Mutating a nanobody against a DUF1817 protein

The target was a DUF1817 domain-containing protein from the cyanobacterium Synechococcus elongatus.

Target sequence: MPPTFASDQAWQAAEAVLQPSFIRLIDNLRQVLEASDWQHQVDQQLLWPEGTSDQEQQRWQDLELQLYRASEAEAPALEQELAALPTPQPVYTLQLDQGDRHHQFDLWELCWQLCCPAWQPSGDYDGQVDPVLLTPDGECDWDRLEIKTRQFVEQLLAQVNAASAPETVSDR

Starting nanobody: EVQLVESGGGLVQAGGSLRLSCVASGITSPSDMWAWYRQPPGNERDWVATIFQDGAYEADSVKGRFTVSRDNAKNTLYLQMNSLEPEDTATYYCWDLQETIWGQGTLVTVSS

Co-folded model of the target and the binder:
């Protein structure tokens, strides 16, 4: 479940940090994985609100593509029709493959683990983003974000390599 | 099949401006994240700027000088580069998250 934040101040901090963190997470993952033996790709799926019909899903996707290509004059009517439909959430899954080894990660979940120290996938979260990621003015501290993100990604790859490492012959 | 093609690079004097374009073709769905990277000679690729959802984000080293934008009707990502410095010399690449692909790059050379 996505994190929630109890106060307007906590929400403002989250808005300042989460998008930058996703950007830096993706780039750091790319750099580390390109230097590795792992084949990697990102799949996108749409998670629909409960009760969304197939017809509504198809209509939304058609409108989204039309809006993507729309001129400024065309966009308002398309936006109005989109607003009348259920809004899906994109789910980005990182796929890692090396021979028979396979791992999957939800990229937003990785981002929440990076930014929100107490966040858990199955639990309620009512807290704040890591304050180390904020400047005194409440903006994103990009230098500190970079350091934390690189460490996070390197630890993740180390865990993946250890979980997938071939057992030595002596352990058989 | 999605392809990304960068253009607009060239030789420019320090203090000058350039506008890079990245045209995407073969798109079947909108991309949430579309980015510029650069690779200075003999160095690794560095992040420059990203459009992500409704936001534009630029690296601190280029903030205030470079502006990323997109024109969805043309399937084009732009990088407006002003106040260019010799350290901005690099091959500039376009990158898309959903397809996880790179363009071929466009060379920018900034002379003193």
């Amino acid at each position: 479940m996505p994190p929630t934040f109890a106060s307007d101040q906590a929400w403002q901090a989250a808005e300042a940090v989460l998008q930058p963190s996703f950007i830096r997470l993706i780039d750091n993952l790319r750099q580390v994985l390109e230097a590795s033996d792992w084949q990697h790709q990102v799949d996108q799926q749409l998670l629909w609100p409960e009760g969304t019909s197939d017809q509504e899903q198809q209509r939304w996707q058609d409108l989204e593509l039309q809006l993507y290509r729309a001129s400024e004059a065309e966009a308002p009517a398309l936006e109005q029709e989109l607003a009348a439909l259920p809004t899906p959430q994109p789910v980005y899954t990182l796929q890692l493959d090396q021979g028979d080894r396979h791992h999957q990660f939800d990229l937003w979940e990785l981002c929440w683990q990076l930014c929100c120290p107490a966040w858990q996938p199955s639990g309620d979260y009512d807290g704040q983003v890591d304050p180390v990621l904020l400047t005194p003015d409440g903006e994103c501290d990009w230098d500190r974000l970079e350091i934390k993100t690189r460490q996070f990604v390197e630890q993740l790859l180390a865990q993946v390599n250890a979980a997938s490492a071939p057992e030595t012959v002596s352990d058989r | 099949e999605v392809q990304l093609v960068e253009s607009g690079g060239g030789l420019v004097q320090a203090g000058g401006s350039l506008r890079l374009s990245c045209v995407a073709s073969g798109i079947t769905s909108p991309s949430d994240m579309w980015a510029w990277y650069r690779q200075p000679p003999g160095n690794e690729r560095d992040w420059v700027a990203t459009i992500f959802q409704d936001g534009a984000y630029e690296a601190d080293s280029v903030k205030g000088r470079f502006t990323v934008s997109r024109d969805n009707a043309k399937n084009t990502l732009y990088l407006q580069m002003n106040s260019l410095e010799p350290e901005d010399t690099a091959t500039y690449y376009c990158w898309d998250l959903q397809e996880t692909i790179w363009g071929q790059g466009t060379l920018v050379t900034v002379s003193s």

The site centred on a helical stretch of the target bearing polar Q19 and nonpolar P20, F22, I23 and I26. It extended to W142, the strand residues V42, Q44 and Y92, and another helix carrying E64 and Y68. Numbering is sequential along each chain, without an antibody scheme, and all mutations were in the binder. Structures and outcomes alike came from computation rather than from experiment. Each round was compared with the incumbent, the best design up to then.

Upon F52L, in round 1, the complex was predicted to form about as readily, so the starting design stayed. This CDR2 phenylalanine lay against target Q19, F22, I23 and W108, and leucine kept all but W108. An aromatic ring was apparently dispensable if another nonpolar side chain fitted the space.

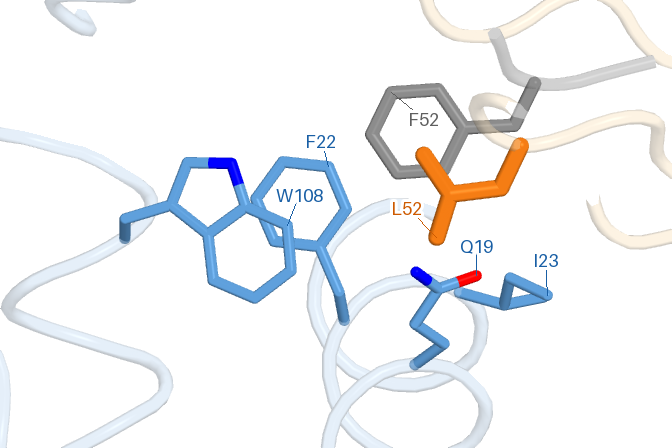
F52L beside target Q19, F22, I23 and W108, with the old side chain gray, the new one orange and target residues blue. The close-ups each come from a single predicted structure, whose polar contacts are dashed; the description keeps to bonds found in a majority of the models.

In round 2, the S29R variant's predicted affinity rose above the incumbent's, and the mutation was carried forward. The serine in CDR1 had made no lasting contact. Arginine formed a salt bridge with target E64, hydrogen-bonded to Q44 and rested on L46. Its length and positive charge probably let it engage a surface that serine could not reach.

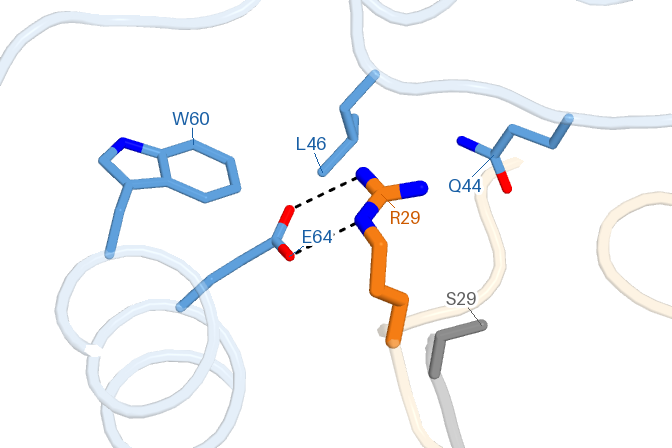
S29R with target Q44, L46, W60 and E64.

The model suggested that F52G, in round 3, left affinity lower than before, and it was dropped. Glycine only grazed target Q19, giving up the ring's contacts with F22, I23 and W108. Unlike leucine, it had no side chain to cover this nonpolar surface and probably left a gap.

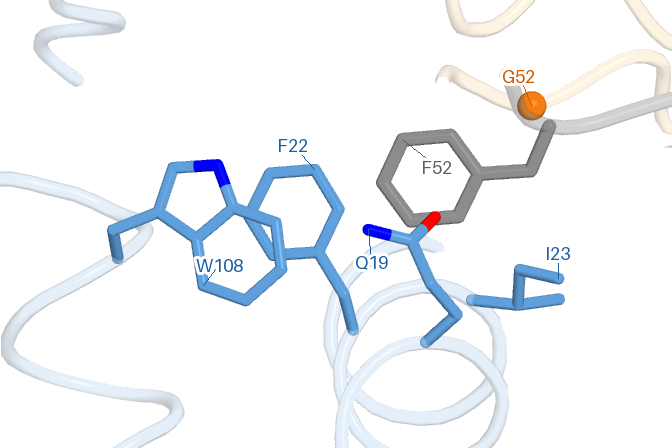
F52G with target Q19, F22, I23 and W108.

Round 4 looked at P30L, and the prediction was reduced binding, so proline stayed. In CDR1 it had rested against target E64 and Y68, whereas leucine found no stable partner. Proline's ring restricts the backbone, which may have held the loop against this helix.

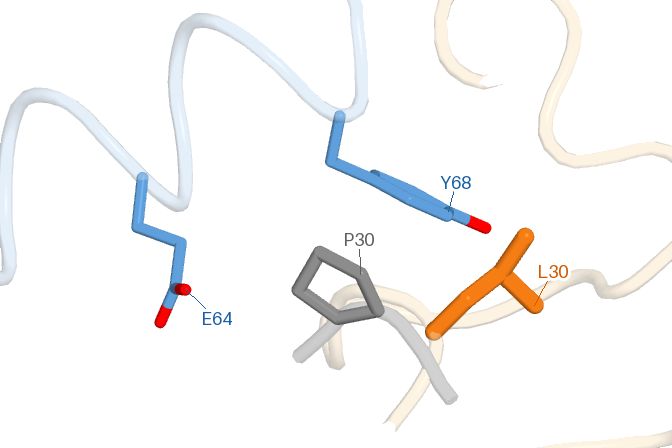
P30L with target E64 and Y68.

Upon Y57L, in round 5, the modelled complex formed less readily, and the incumbent stood. The CDR2 tyrosine had hydrogen-bonded to target Q19 and lain against P20, I23 and W142. Leucine touched Q19, P20 and I23 but lost the bond and W142, suggesting that nonpolar bulk alone could not replace a ring tipped with a hydroxyl.

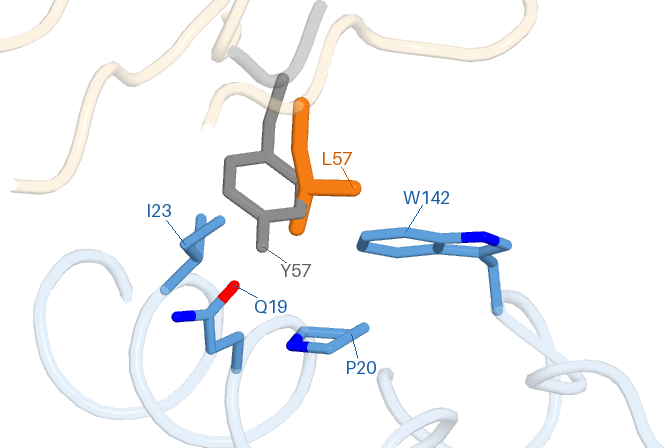
Y57L with target Q19, P20, I23 and W142.

In round 6, the L97I variant's expected affinity stayed about level with the incumbent's, and it was not kept. Leucine in CDR3 had touched target V42 and Y92, while isoleucine touched I26 and Y92. Trading one nonpolar neighbour for another seemed a roughly even exchange.

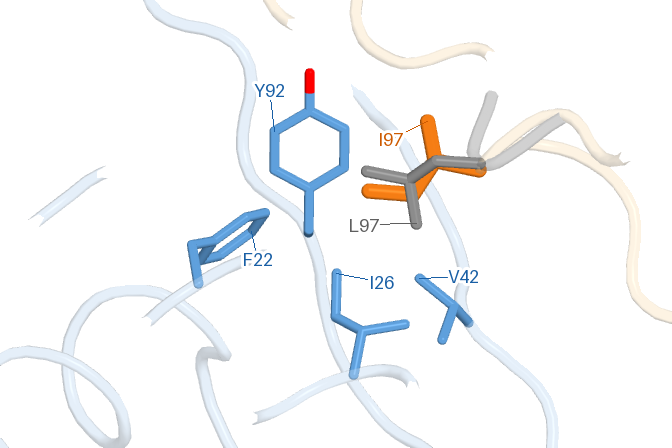
L97I with target F22, I26, V42 and Y92.

The model suggested that Q53K, in round 7, left affinity higher than before, and it joined S29R in the incumbent. Glutamine in CDR2 had hydrogen-bonded to target Q19, while lysine made no persistent contact. Binder D54 now bonded to Q19 instead and binder P30 reached target L65, although binder R29 lost its bond to Q44 and F52 its contact with W108. The benefit may have been indirect, and the contacts did not clearly explain it.

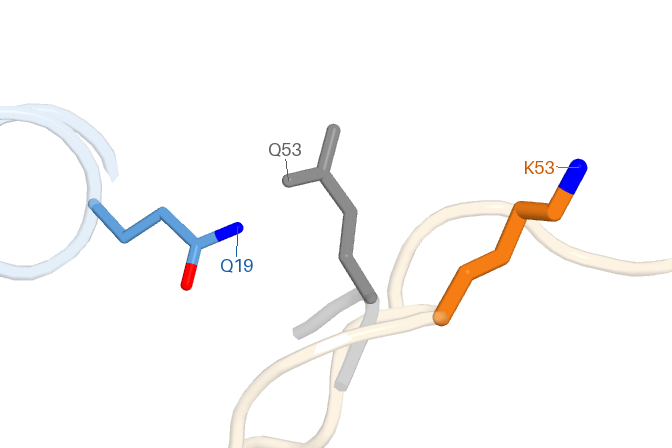
Q53K with target Q19.

Round 8 examined Y57Q, which was predicted to reduce binding and was set aside. Glutamine stayed against target P20 and I23 but lost tyrosine's contacts with Q19 and W142. An amide can form hydrogen bonds, but this one probably lacked the reach and broad face to span the patch.

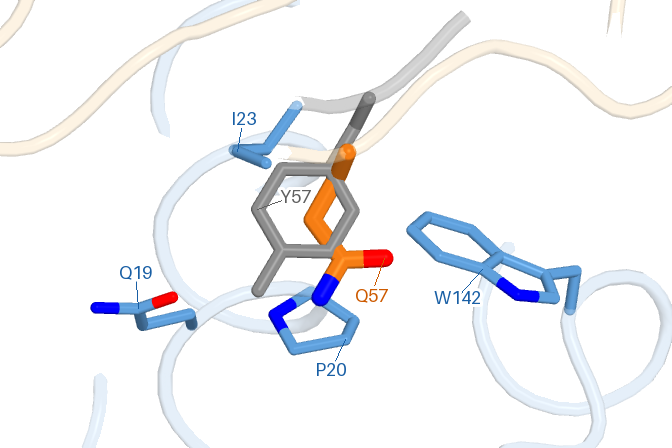
Y57Q with target Q19, P20, I23 and W142.

Upon F52I, in round 9, the complex was predicted to form far less readily, so phenylalanine remained. Isoleucine touched the same target residues, Q19, F22 and I23, so its partners did not explain the drop. Elsewhere, binder D54 lost its bond to Q19. Isoleucine branches closer to the backbone than the tolerated leucine and may have distorted the local fit, though leucine was tested on an earlier incumbent.

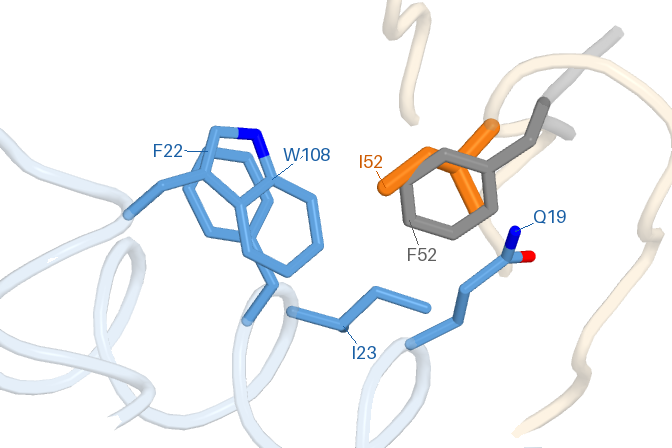
F52I with target Q19, F22, I23 and W108.

In round 10, the F52W variant's computed affinity sank far below the incumbent's, and it was discarded. Tryptophan kept target Q19 and F22, added a hydrogen bond to Q19 and reached Y92 and W108, but lost I23. Binder R29 and P30 also parted from target L46 and L65, respectively. The larger ring may have shifted the nanobody at a cost its new contacts could not repay.

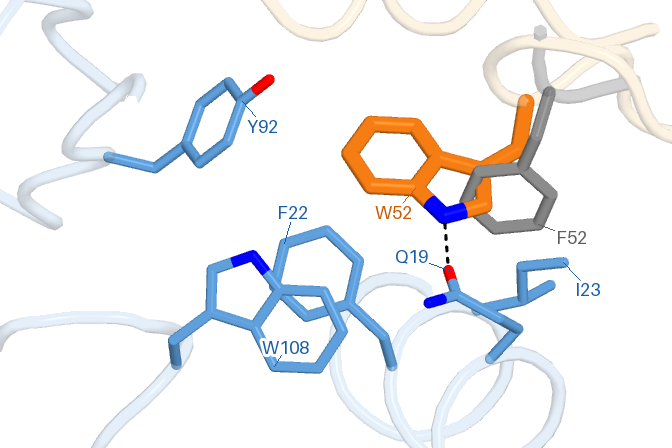
F52W with target Q19, F22, I23, Y92 and W108.

The model suggested that T100Y, in round 11, left affinity about where it was, and the incumbent was unchanged. Threonine in CDR3 had touched target V42. Tyrosine kept that contact, extended over H40 and Q41 and hydrogen-bonded to H40. The added contacts brought no evident gain, perhaps because a surface hydrogen bond largely replaces one to water.

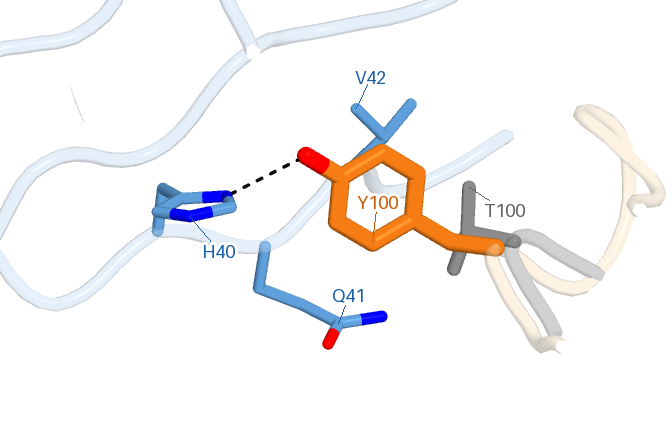
T100Y with target H40, Q41 and V42.

Round 12 looked at T50M, and the prediction was greatly reduced binding, so threonine stayed. Both side chains touched target I23 from CDR2, but with methionine, hydrogen bonds from binder R45 to target R30 and binder D54 to target Q19 disappeared. The longer side chain may have been too large for the space beside I23.

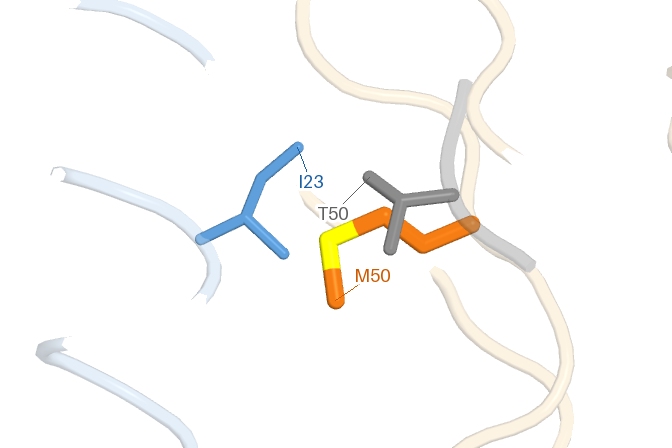
T50M with target I23.

Upon Y57D, in round 13, the modelled complex formed far less readily, and the mutation was rejected. Aspartate retained only target I23, losing Q19, P20 and W142. It covered less of the patch than leucine or glutamine had, and probably paid a further price for placing a charge against nonpolar surface.

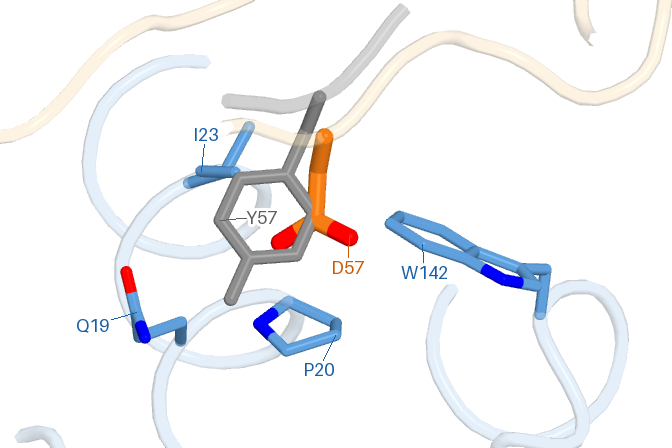
Y57D with target Q19, P20, I23 and W142.

In round 14, the F52H variant's predicted affinity fell far below the incumbent's, and it was not retained. Histidine hydrogen-bonded to target Q19 and touched F22, but lost phenylalanine's contact with I23. Its smaller, more polar ring seemed a poor match for this surface. As with tryptophan, a bond to Q19 did not compensate.

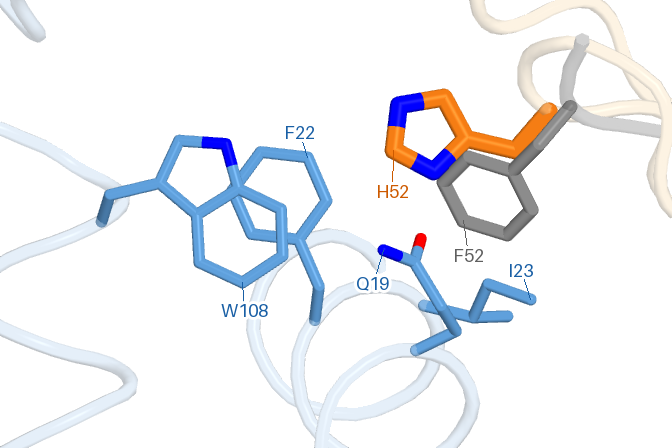
F52H with target Q19, F22, I23 and W108.

The model suggested that T50I, in round 15, left affinity far lower than before, and the incumbent held. Isoleucine touched target I23 as threonine had, but binder W47 lost its own contact with I23. Together with methionine, this pointed to limited room or a role for threonine's hydroxyl, and the contacts could not settle which.

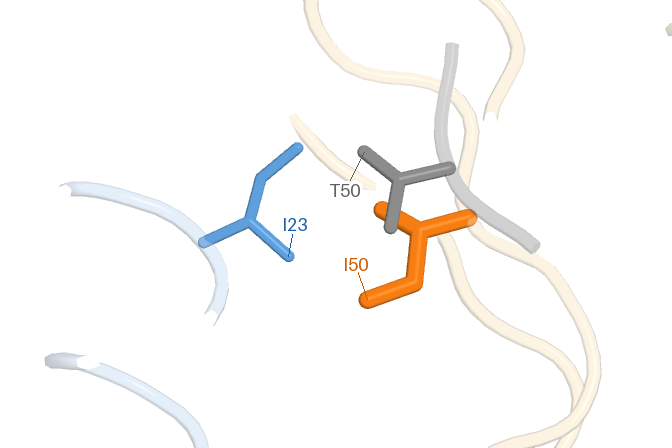
T50I with target I23.

Round 16 examined M33D, which was predicted to weaken binding greatly and was dropped. Methionine in CDR1 had nestled against target F22 and I23, whereas aspartate merely brushed F22. A short, charged side chain is costly to strip of water, which probably made it ill suited to this hydrophobic patch.

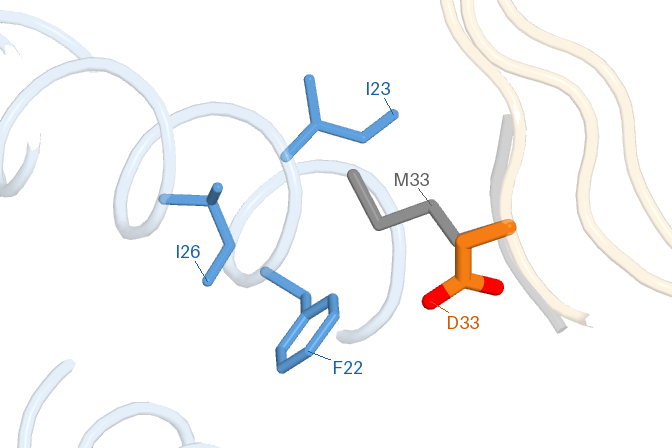
M33D with target F22, I23 and I26.

The best design overall carried S29R and Q53K. It was predicted to bind far better than the starting nanobody, and its interface was modelled with confidence.

Final nanobody: EVQLVESGGGLVQAGGSLRLSCVASGITRPSDMWAWYRQPPGNERDWVATIFKDGAYEADSVKGRFTVSRDNAKNTLYLQMNSLEPEDTATYYCWDLQETIWGQGTLVTVSS

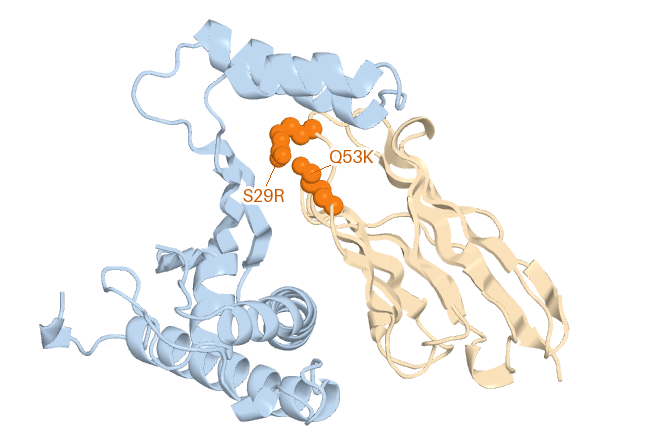
The whole final complex, with the target pale blue, the binder pale orange and the side chains from S29R and Q53K as orange spheres.

The predictions favored a close, mostly nonpolar fit around target F22 and I23, supplied by binder M33, W47, T50, F52 and Y57. Position 52 suited phenylalanine, or leucine in the starting design, and position 50 preferred small threonine to the larger residues tried. Position 57 did best with tyrosine, which both reached target W142 and bonded to Q19. In CDR1, the predictions favored arginine at 29 to pair with target E64 and proline at 30 against Y68. Lysine at 53 in CDR2 helped without a steady contact of its own, while the mutations tried at 97 and 100 made little difference.

The changes to avoid, on these predictions, were aspartate at binder 33 or 57, loss of the ring at 30 or 57, extra bulk at 50, and a missing, oversized, polar or beta-branched side chain at 52. Around target I23, preserving the fit appeared to matter more than adding contacts.